# Tuning an antibody Fv against a PaaI family thioesterase

The surface covered by this antibody Fv was a patch of β-strands, with adjoining loops and a short helical stretch, on a PaaI family thioesterase from a Dehalococcoidales bacterium. All structures and outcomes here were predicted by modelling, and none was checked at the bench.

Target sequence: MPTSKENKEQQISLLTDKIKTEPITSFLQSEILEISEGYSRVSLVMRPEFQNFHGIVFGGIIMSLADQAFGSASNSMAYPSVASNLNVYFIASAKVGDTLTAEGRVIKSGRKAGFTEVTVVNQDNKLVARATGVTIPTKQGE

Starting Fv: VH: EVQLVESGGGVVQPGRSLRLSCAASGFTFSRSAMHWVRQAPGRGLEWVAVILFSDSDKHYVDSVKGRFTISRDNSKNTLYLQMNSLRAEDTAVYFCASPKGGGVGRLQYWGQGTLVTVSS VL: DIQMTQSPSSLSASVGDRVTITCRASQSIGSRLNWYQQKPGKAPNLLIFAAAILASGVPSRFSGSGSGTEFTLTISSLQPEDFAAYYCLQHYSTPWTFGQGTRLEIK

Predicted starting complex, target first:
Amino acid sequence: MPTSKENKEQQISLLTDKIKTEPITSFLQSEILEISEGYSRVSLVMRPEFQNFHGIVFGGIIMSLADQAFGSASNSMAYPSVASNLNVYFIASAKVGDTLTAEGRVIKSGRKAGFTEVTVVNQDNKLVARATGVTIPTKQGE
Amino acid sequence: EVQLVESGGGVVQPGRSLRLSCAASGFTFSRSAMHWVRQAPGRGLEWVAVILFSDSDKHYVDSVKGRFTISRDNSKNTLYLQMNSLRAEDTAVYFCASPKGGGVGRLQYWGQGTLVTVSS
Amino acid sequence: DIQMTQSPSSLSASVGDRVTITCRASQSIGSRLNWYQQKPGKAPNLLIFAAAILASGVPSRFSGSGSGTEFTLTISSLQPEDFAAYYCLQHYSTPWTFGQGTRLEIK
């Protein structure tokens, strides 16, 4: 029988597989770089169709990437959990061709709520966005 | 400046072992996926293995599974490939490659390669 | 495993010609397709990533297109330094696979 650490690693592996195969991951074509207990790292290439009317990357795409990291990290601690809110602060613009990487870190995982922060950087490790959010652990399927 | 320098290649007999090293500099090694890619003389490129951020997050091409082990030492900024039970078809120039901050798949940075020859 | 089939395997062309190389995936890979150039005795050099995005420092005469299963690398006006081998790489699922390569030679 696997140890307690091995059971957690198996659970994280299963969660990772689920997230990698989610339709939204396929739609965005994001890469799930790492999911571990209370942590996630996801990257996304900024494709030409992600531009807004100013010719820079649409903020909603950056929010979507941040949300993937947020949900991945949160669910690694308390599965299943649903988002109550996610607040995103756009610090710098992103351009077509940038690879953005979002890192999610659970700050607190309580019985009634989980708190997670996200940072988004570009390929040069320059800050593009920060986010904070709250999740609510749920009964399965709710 | 990103630099990747492979070493440890040589001539070995079939069935023997060899360990390749790749010294990395100019980027945050511990936060980058690392790959081995090989090229047999006069042939095309073949992806061999990747190691991500966890020591358990490794993937290999089928032909080397069970024989090759990719590993990394983040304190030395060094990538390794332990090659056991070498076969003639493993003869190739071995490159290490990295996306740096470009996700996992944008293999932008490459070493110049080290030659492994497996022959009687 | 995902098979990547490049065509043509070799091609002769003159400076100034427009050249097209294609790569077909055995299943959909979205846009997770890179193009590389390799000169004899040298490491590969990234030209295009995400199927269509030009890597930094690569001349604008190179372009990529396609998604899903069909991908194209185009060189709009060949220069002497473009005579090399070209490879596509899928990074959609492991094992990652290169096409067999296209050798571009001077006519």

Numbering runs sequentially along each chain. Antibody residues are labelled VH or VL, and unlabelled residues belong to the target. Each mutant was built on, and compared with, the best design so far, called the current lead.

## 1. VH Gly103 to Ala and VL Gly30 to Ser

This mutant scored far below the starting design. VH Gly103, in CDR-H3, had lain lightly against Glu31, Leu33, Ser43 and Thr99, while VL Gly30, in CDR-L1, had grazed Gln29. The mutant could not be placed reliably on the target. Glycine fits tight spaces and allows unusual backbone angles, so either replacement may have disturbed its loop.

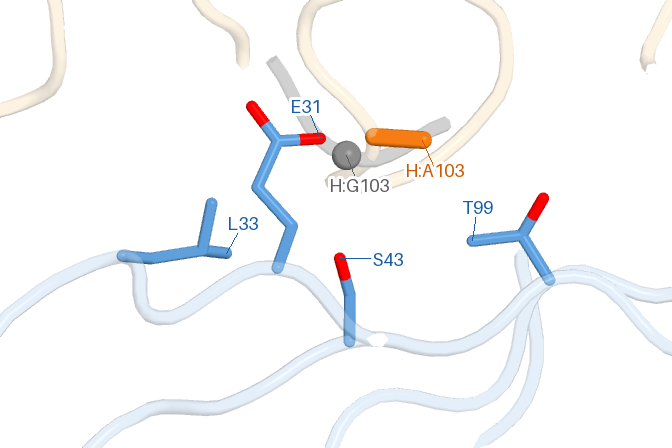
VH Gly103 to Ala near Glu31, Leu33, Ser43 and Thr99, with the old side chain gray, the new one orange and target residues blue. The close-ups each come from a single predicted structure, whose polar contacts are dashed; a bond that most other predictions lack is treated as absent in the text.

## 2. VH Gly101 to Lys

Predicted binding was greatly reduced. This CDR-H3 glycine had only brushed Thr99, Thr101 and Gln123, yet replacing it left the binding mode uncertain. The loop may have lacked room for a long, charged side chain, or needed glycine's flexibility. A residue with little contact is not necessarily free to change.

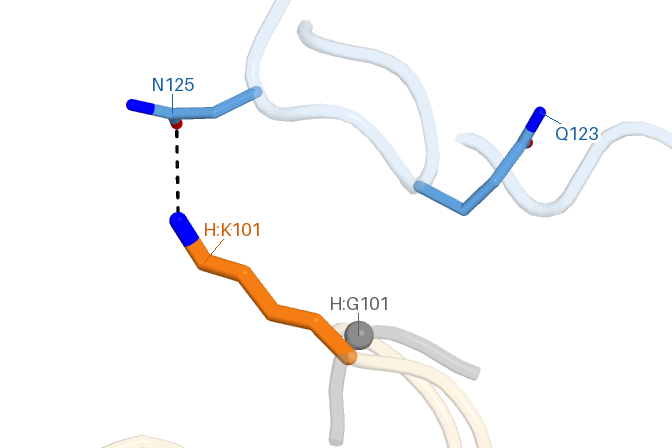
VH Gly101 to Lys, shown with Gln123 and Asn125.

## 3. VH Asp57 to Tyr and VL Ile53 to Arg

Together, these mutations were predicted to be strongly deleterious. VH Asp57, in CDR-H2, had been at the fringe of Leu33, and VL Ile53, in CDR-L2, had rested against Gly97. No dependable complex emerged. Arginine may have been a poor substitute for a compact hydrophobic contact, but the bulky tyrosine could also have been responsible.

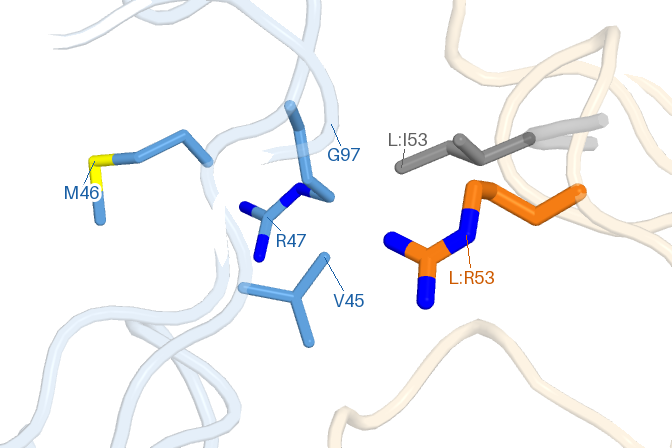
VL Ile53 to Arg, shown with Val45, Met46, Arg47 and Gly97.

## 4. VH Phe53 to Tyr and VH Gly101 to Lys

The pair scored far below the current lead, still the starting design. The CDR-H2 ring of VH Phe53 had lain against Leu33, Glu34 and Arg41, and the mutant had no trustworthy placement. Since VH Lys101 had done similar damage alone, this said little about the tyrosine's added hydroxyl.

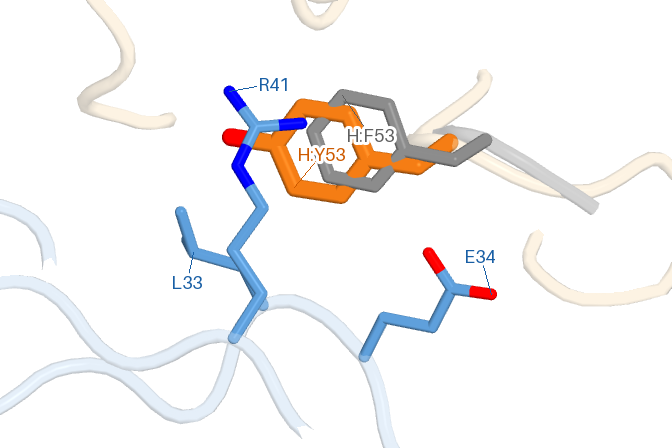
VH Phe53 to Tyr, laid onto the earlier design's pose beside Leu33, Glu34 and Arg41.

## 5. VH Arg31 to Tyr and VH Gly105 to Pro

A large reduction in predicted binding followed. VH Arg31, in CDR-H1, had formed a salt bridge with Glu103. It also made packing contact and a backbone hydrogen bond with Arg41, despite the positive charges of Arg41 and Arg105 nearby. VH Gly105 had just skimmed Glu31.

The mutant's position on the target was unresolved. Tyrosine could not supply the salt bridge and proline would restrict the CDR-H3 backbone, so either might explain the result.

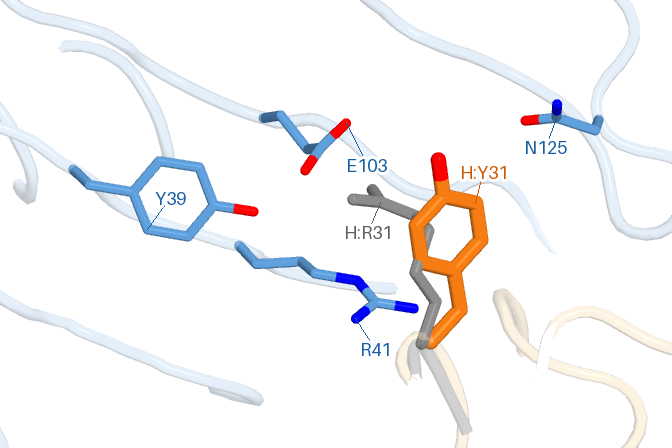
VH Arg31 to Tyr, laid onto the earlier design's pose beside Tyr39, Arg41, Glu103 and Asn125.

## 6. VH Val104 to Ile

This mutation was predicted to be beneficial. The CDR-H3 valine had made a backbone hydrogen bond to Glu31. Isoleucine kept it and added packing against Glu31 and Leu33. With the same β-branching and one more carbon, it probably reached the strand without reshaping the loop. This mutant became the current lead.

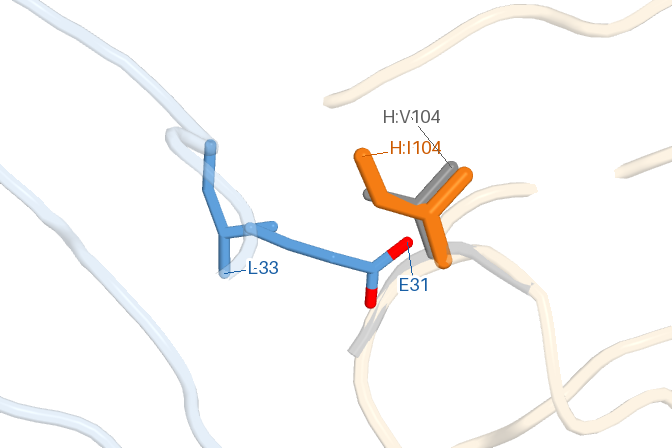
VH Val104 to Ile beside Glu31 and Leu33.

## 7. VL Ser31 to Tyr

Predicted binding was essentially unchanged. The CDR-L1 serine had hydrogen-bonded to Gln29 through both backbone and side chain. Tyrosine kept the backbone bond and lost the other, but reached out to lie against Arg47 and hydrogen-bond to Glu49. The gains and the loss may have cancelled, and the mutation was not kept.

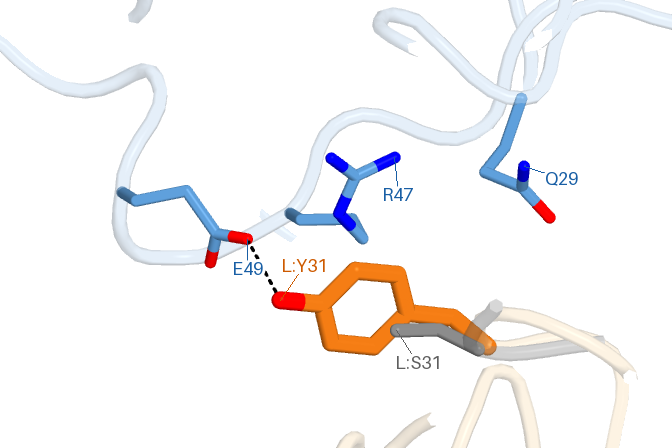
VL Ser31 to Tyr among Gln29, Arg47 and Glu49.

## 8. VL Arg32 to Ser

The mutant scored below the current lead. This CDR-L1 arginine had donated hydrogen bonds to the backbone of Gln29 and Ser30, whereas serine made only glancing contact with Gln29. It was probably too short to engage that target loop, and the arginine stayed.

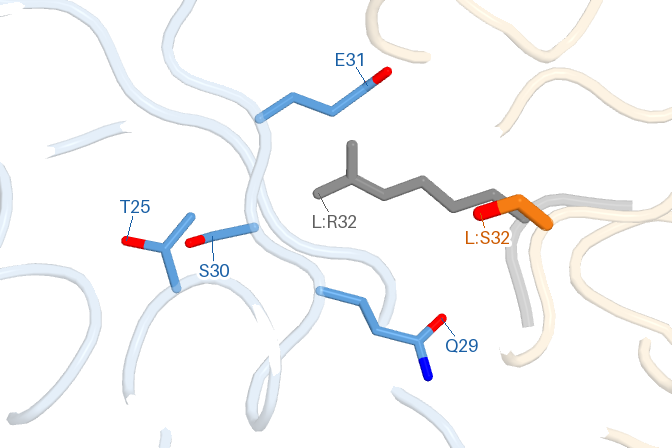
VL Arg32 to Ser, shown with Thr25, Gln29, Ser30 and Glu31.

## 9. VL Ile53 to Val and VL His91 to Asp

Predicted binding was reduced with this pair. VL Ile53 had been touching both Pro48 and Gly97, and the shorter valine reached only Gly97. VL His91, in CDR-L3, had been marginally in contact with Glu31, while aspartate had no persistent partner.

VL Arg32 gained packing and a salt bridge with Glu31, evidently without making up the difference. The lost hydrophobic contact or the new negative charge near Glu31 could have been the cost. Neither mutation was kept.

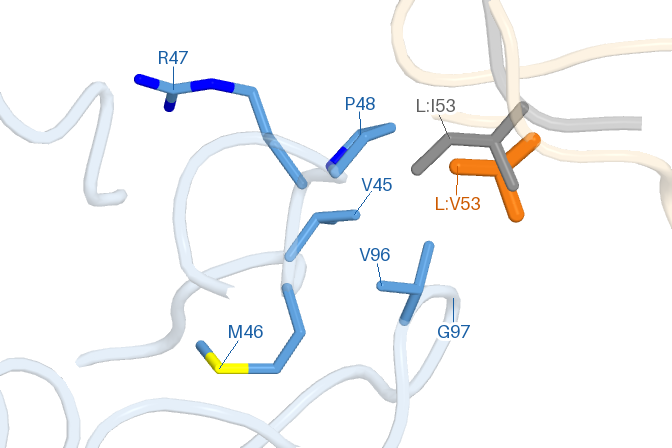
VL Ile53 to Val, shown with Val45, Arg47, Pro48 and Gly97.

## 10. VH Asp57 to Thr and VL Arg32 to Lys

This mutant scored above the current lead and replaced it. Neither aspartate nor threonine at VH 57 held a lasting contact with the target. VL Lys32 gave up arginine's hydrogen bonds to the Gln29 and Ser30 backbone and leaned against Gln29 instead.

These contacts did not explain the gain, and neither mutation was tested alone. Unlike serine, lysine retained length and positive charge, which may have mattered more than those particular bonds.

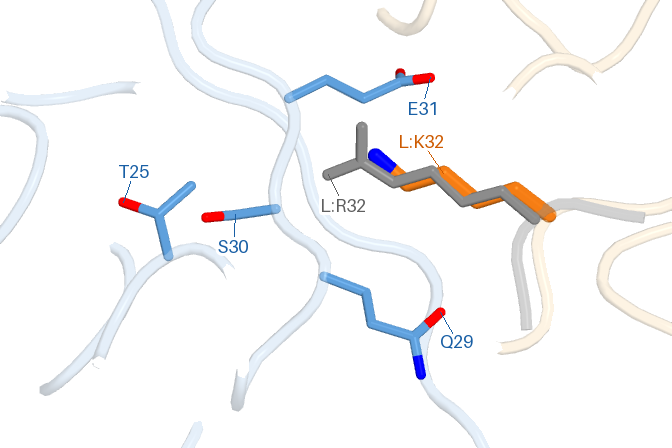
VL Arg32 to Lys, shown with Thr25, Gln29, Ser30 and Glu31.

## 11. VH Gly101 to Tyr and VH Gly102 to Pro

The combination was predicted to be highly deleterious. VH Gly101 had grazed Gln123, and VH Gly102 had passed lightly over Leu33, Ser43, Thr99 and Thr101. The mutant yielded no convincing arrangement with the target. A large ring beside a rigid proline plausibly stopped CDR-H3 from lying close to the strands.

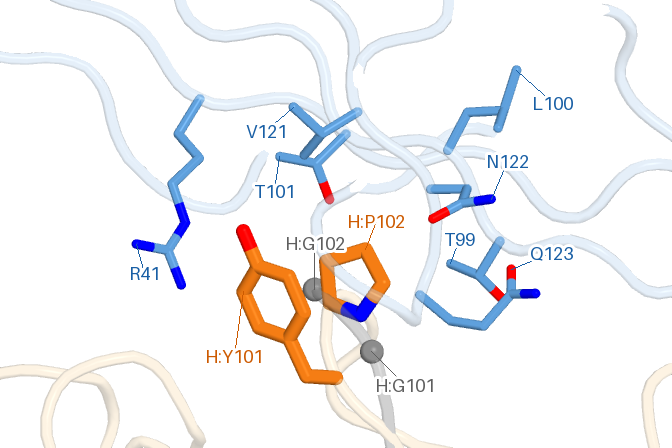
VH Gly101 to Tyr and VH Gly102 to Pro near Arg41, Thr99, Thr101, Val121 and Gln123.

## 12. VH Arg31 to Val and VH Gly102 to Thr

Here predicted binding was sharply reduced, with no well-defined complex. Valine removed the charge that had paired VH Arg31 with Glu103, along with any repulsion from Arg41. Threonine put a branched side chain where VH Gly102 had skimmed the strands. Both positions had only been changed alongside a second mutation, so their separate costs remained unknown.

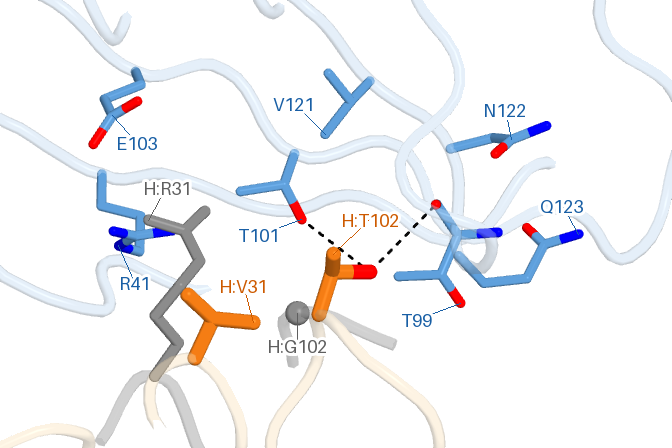
VH Arg31 to Val and VH Gly102 to Thr near Arg41, Thr99, Thr101, Glu103 and Gln123.

## 13. VL Phe49 to Tyr

Predicted binding was improved. This framework phenylalanine, just before CDR-L2, had sat against Val45 and Gly97. Tyrosine preserved both contacts and added a hydrogen bond to the Gly97 backbone. The ring was apparently already placed so that a hydroxyl could find a partner without sacrificing packing. The mutation was carried forward.

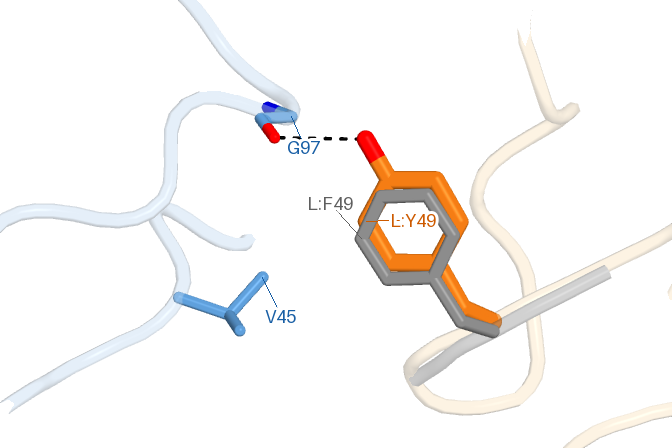
VL Phe49 to Tyr beside Val45 and Gly97.

## 14. VH Arg106 to Tyr and VL Ser31 to Asn

The double mutant scored below the current lead and was dropped. VH Arg106, in CDR-H3, had hydrogen-bonded to Thr99 and the Gly97 backbone, whereas tyrosine only brushed Thr99 and Gln123. VL Asn31 kept the backbone bond to Gln29 and added packing there.

Other contacts shifted too. VH Ile104 lost its bond to Glu31, VL Ile53 came off Gly97, and VL Lys32 traded packing on Gln29 for a bond to its backbone. VL Ala50 gained contact with Val45. Losing the arginine's hydrogen bonds was a plausible cause of the drop, though it was not isolated.

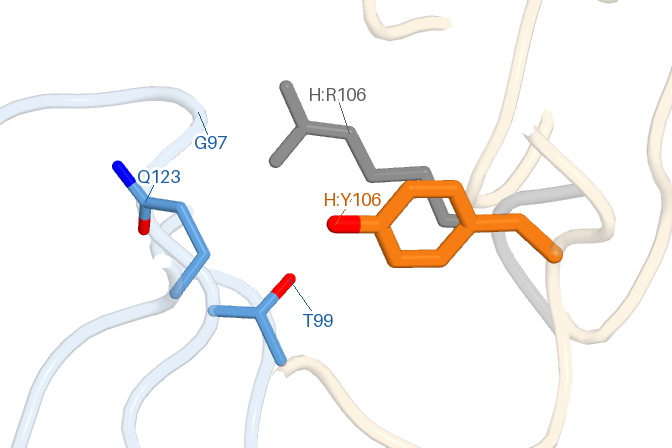
VH Arg106 to Tyr, shown with Gly97, Thr99 and Gln123.

## 15. VL Ser31 to Tyr and VL Trp96 to Phe

These mutations were jointly predicted to be beneficial, and both were kept. VL Tyr31 again retained the backbone bond to Gln29 while adding packing on Arg47 and a hydrogen bond to Glu49. Neither ring at VL 96, in CDR-L3, contacted the target consistently. Elsewhere, VH Arg31 gained a hydrogen bond to Asn125, and Glu31 gained packing from VH Ile104 and a hydrogen bond from VL His91.

The tyrosine alone had been neutral in an earlier lead. The smaller ring at VL 96 may have let the loops settle differently, or the intervening mutations may have changed the tyrosine's value.

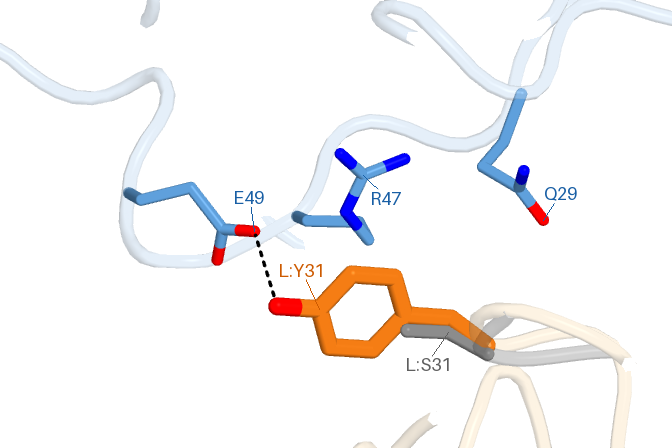
VL Ser31 to Tyr, shown with Gln29, Arg47 and Glu49.

## What the predictions favor on this target

Mutant 15 was the best overall, scoring far above the start with a confidently modelled interface. It carried VH Thr57 and Ile104, plus VL Tyr31, Lys32, Tyr49 and Phe96.

Final Fv: VH: EVQLVESGGGVVQPGRSLRLSCAASGFTFSRSAMHWVRQAPGRGLEWVAVILFSDSTKHYVDSVKGRFTISRDNSKNTLYLQMNSLRAEDTAVYFCASPKGGGIGRLQYWGQGTLVTVSS VL: DIQMTQSPSSLSASVGDRVTITCRASQSIGYKLNWYQQKPGKAPNLLIYAAAILASGVPSRFSGSGSGTEFTLTISSLQPEDFAAYYCLQHYSTPFTFGQGTRLEIK

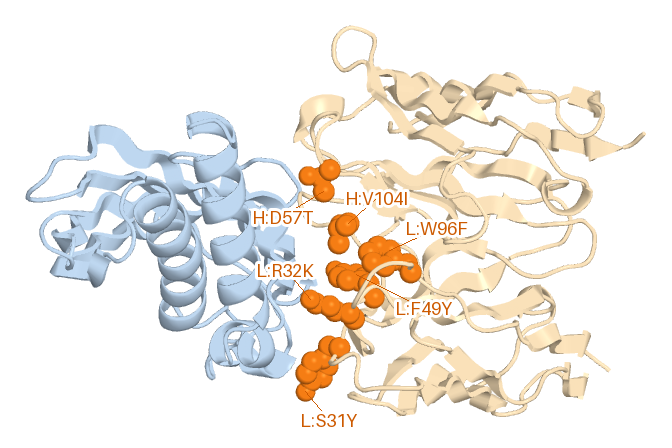
The final complex, with the target pale blue, the binder pale orange and side chains that differ from the start as orange spheres.

The predictions favor modest additions that preserve existing contacts. The clearest cases were isoleucine at VH 104, against Glu31, and tyrosine at VL 49, covering Val45 and bonding to the Gly97 backbone.

Around these, the modelled interface used arginine at VH 31 to pair with Glu103 and at VH 106 to donate bonds to Gly97 and Thr99. It placed an aromatic ring at VH 53 over Leu33 and Arg41, and isoleucine at VL 53 on Gly97. Long, basic side chains at VL 32 and VH 100 met Gln29 and Gln123, respectively. VL Tyr31 reached Arg47 and Glu49, and VL His91 bonded to Glu31.

The predictions argue against shortening VL 32 to serine and, on evidence from paired mutations, against replacing VH Arg31, VH Arg106 or VL Ile53. Above all, they favor keeping the glycines at VH 101, 102, 103 and 105. Only VH 101 was tested alone, but every mutant that put a side chain on one of them scored far below the current lead.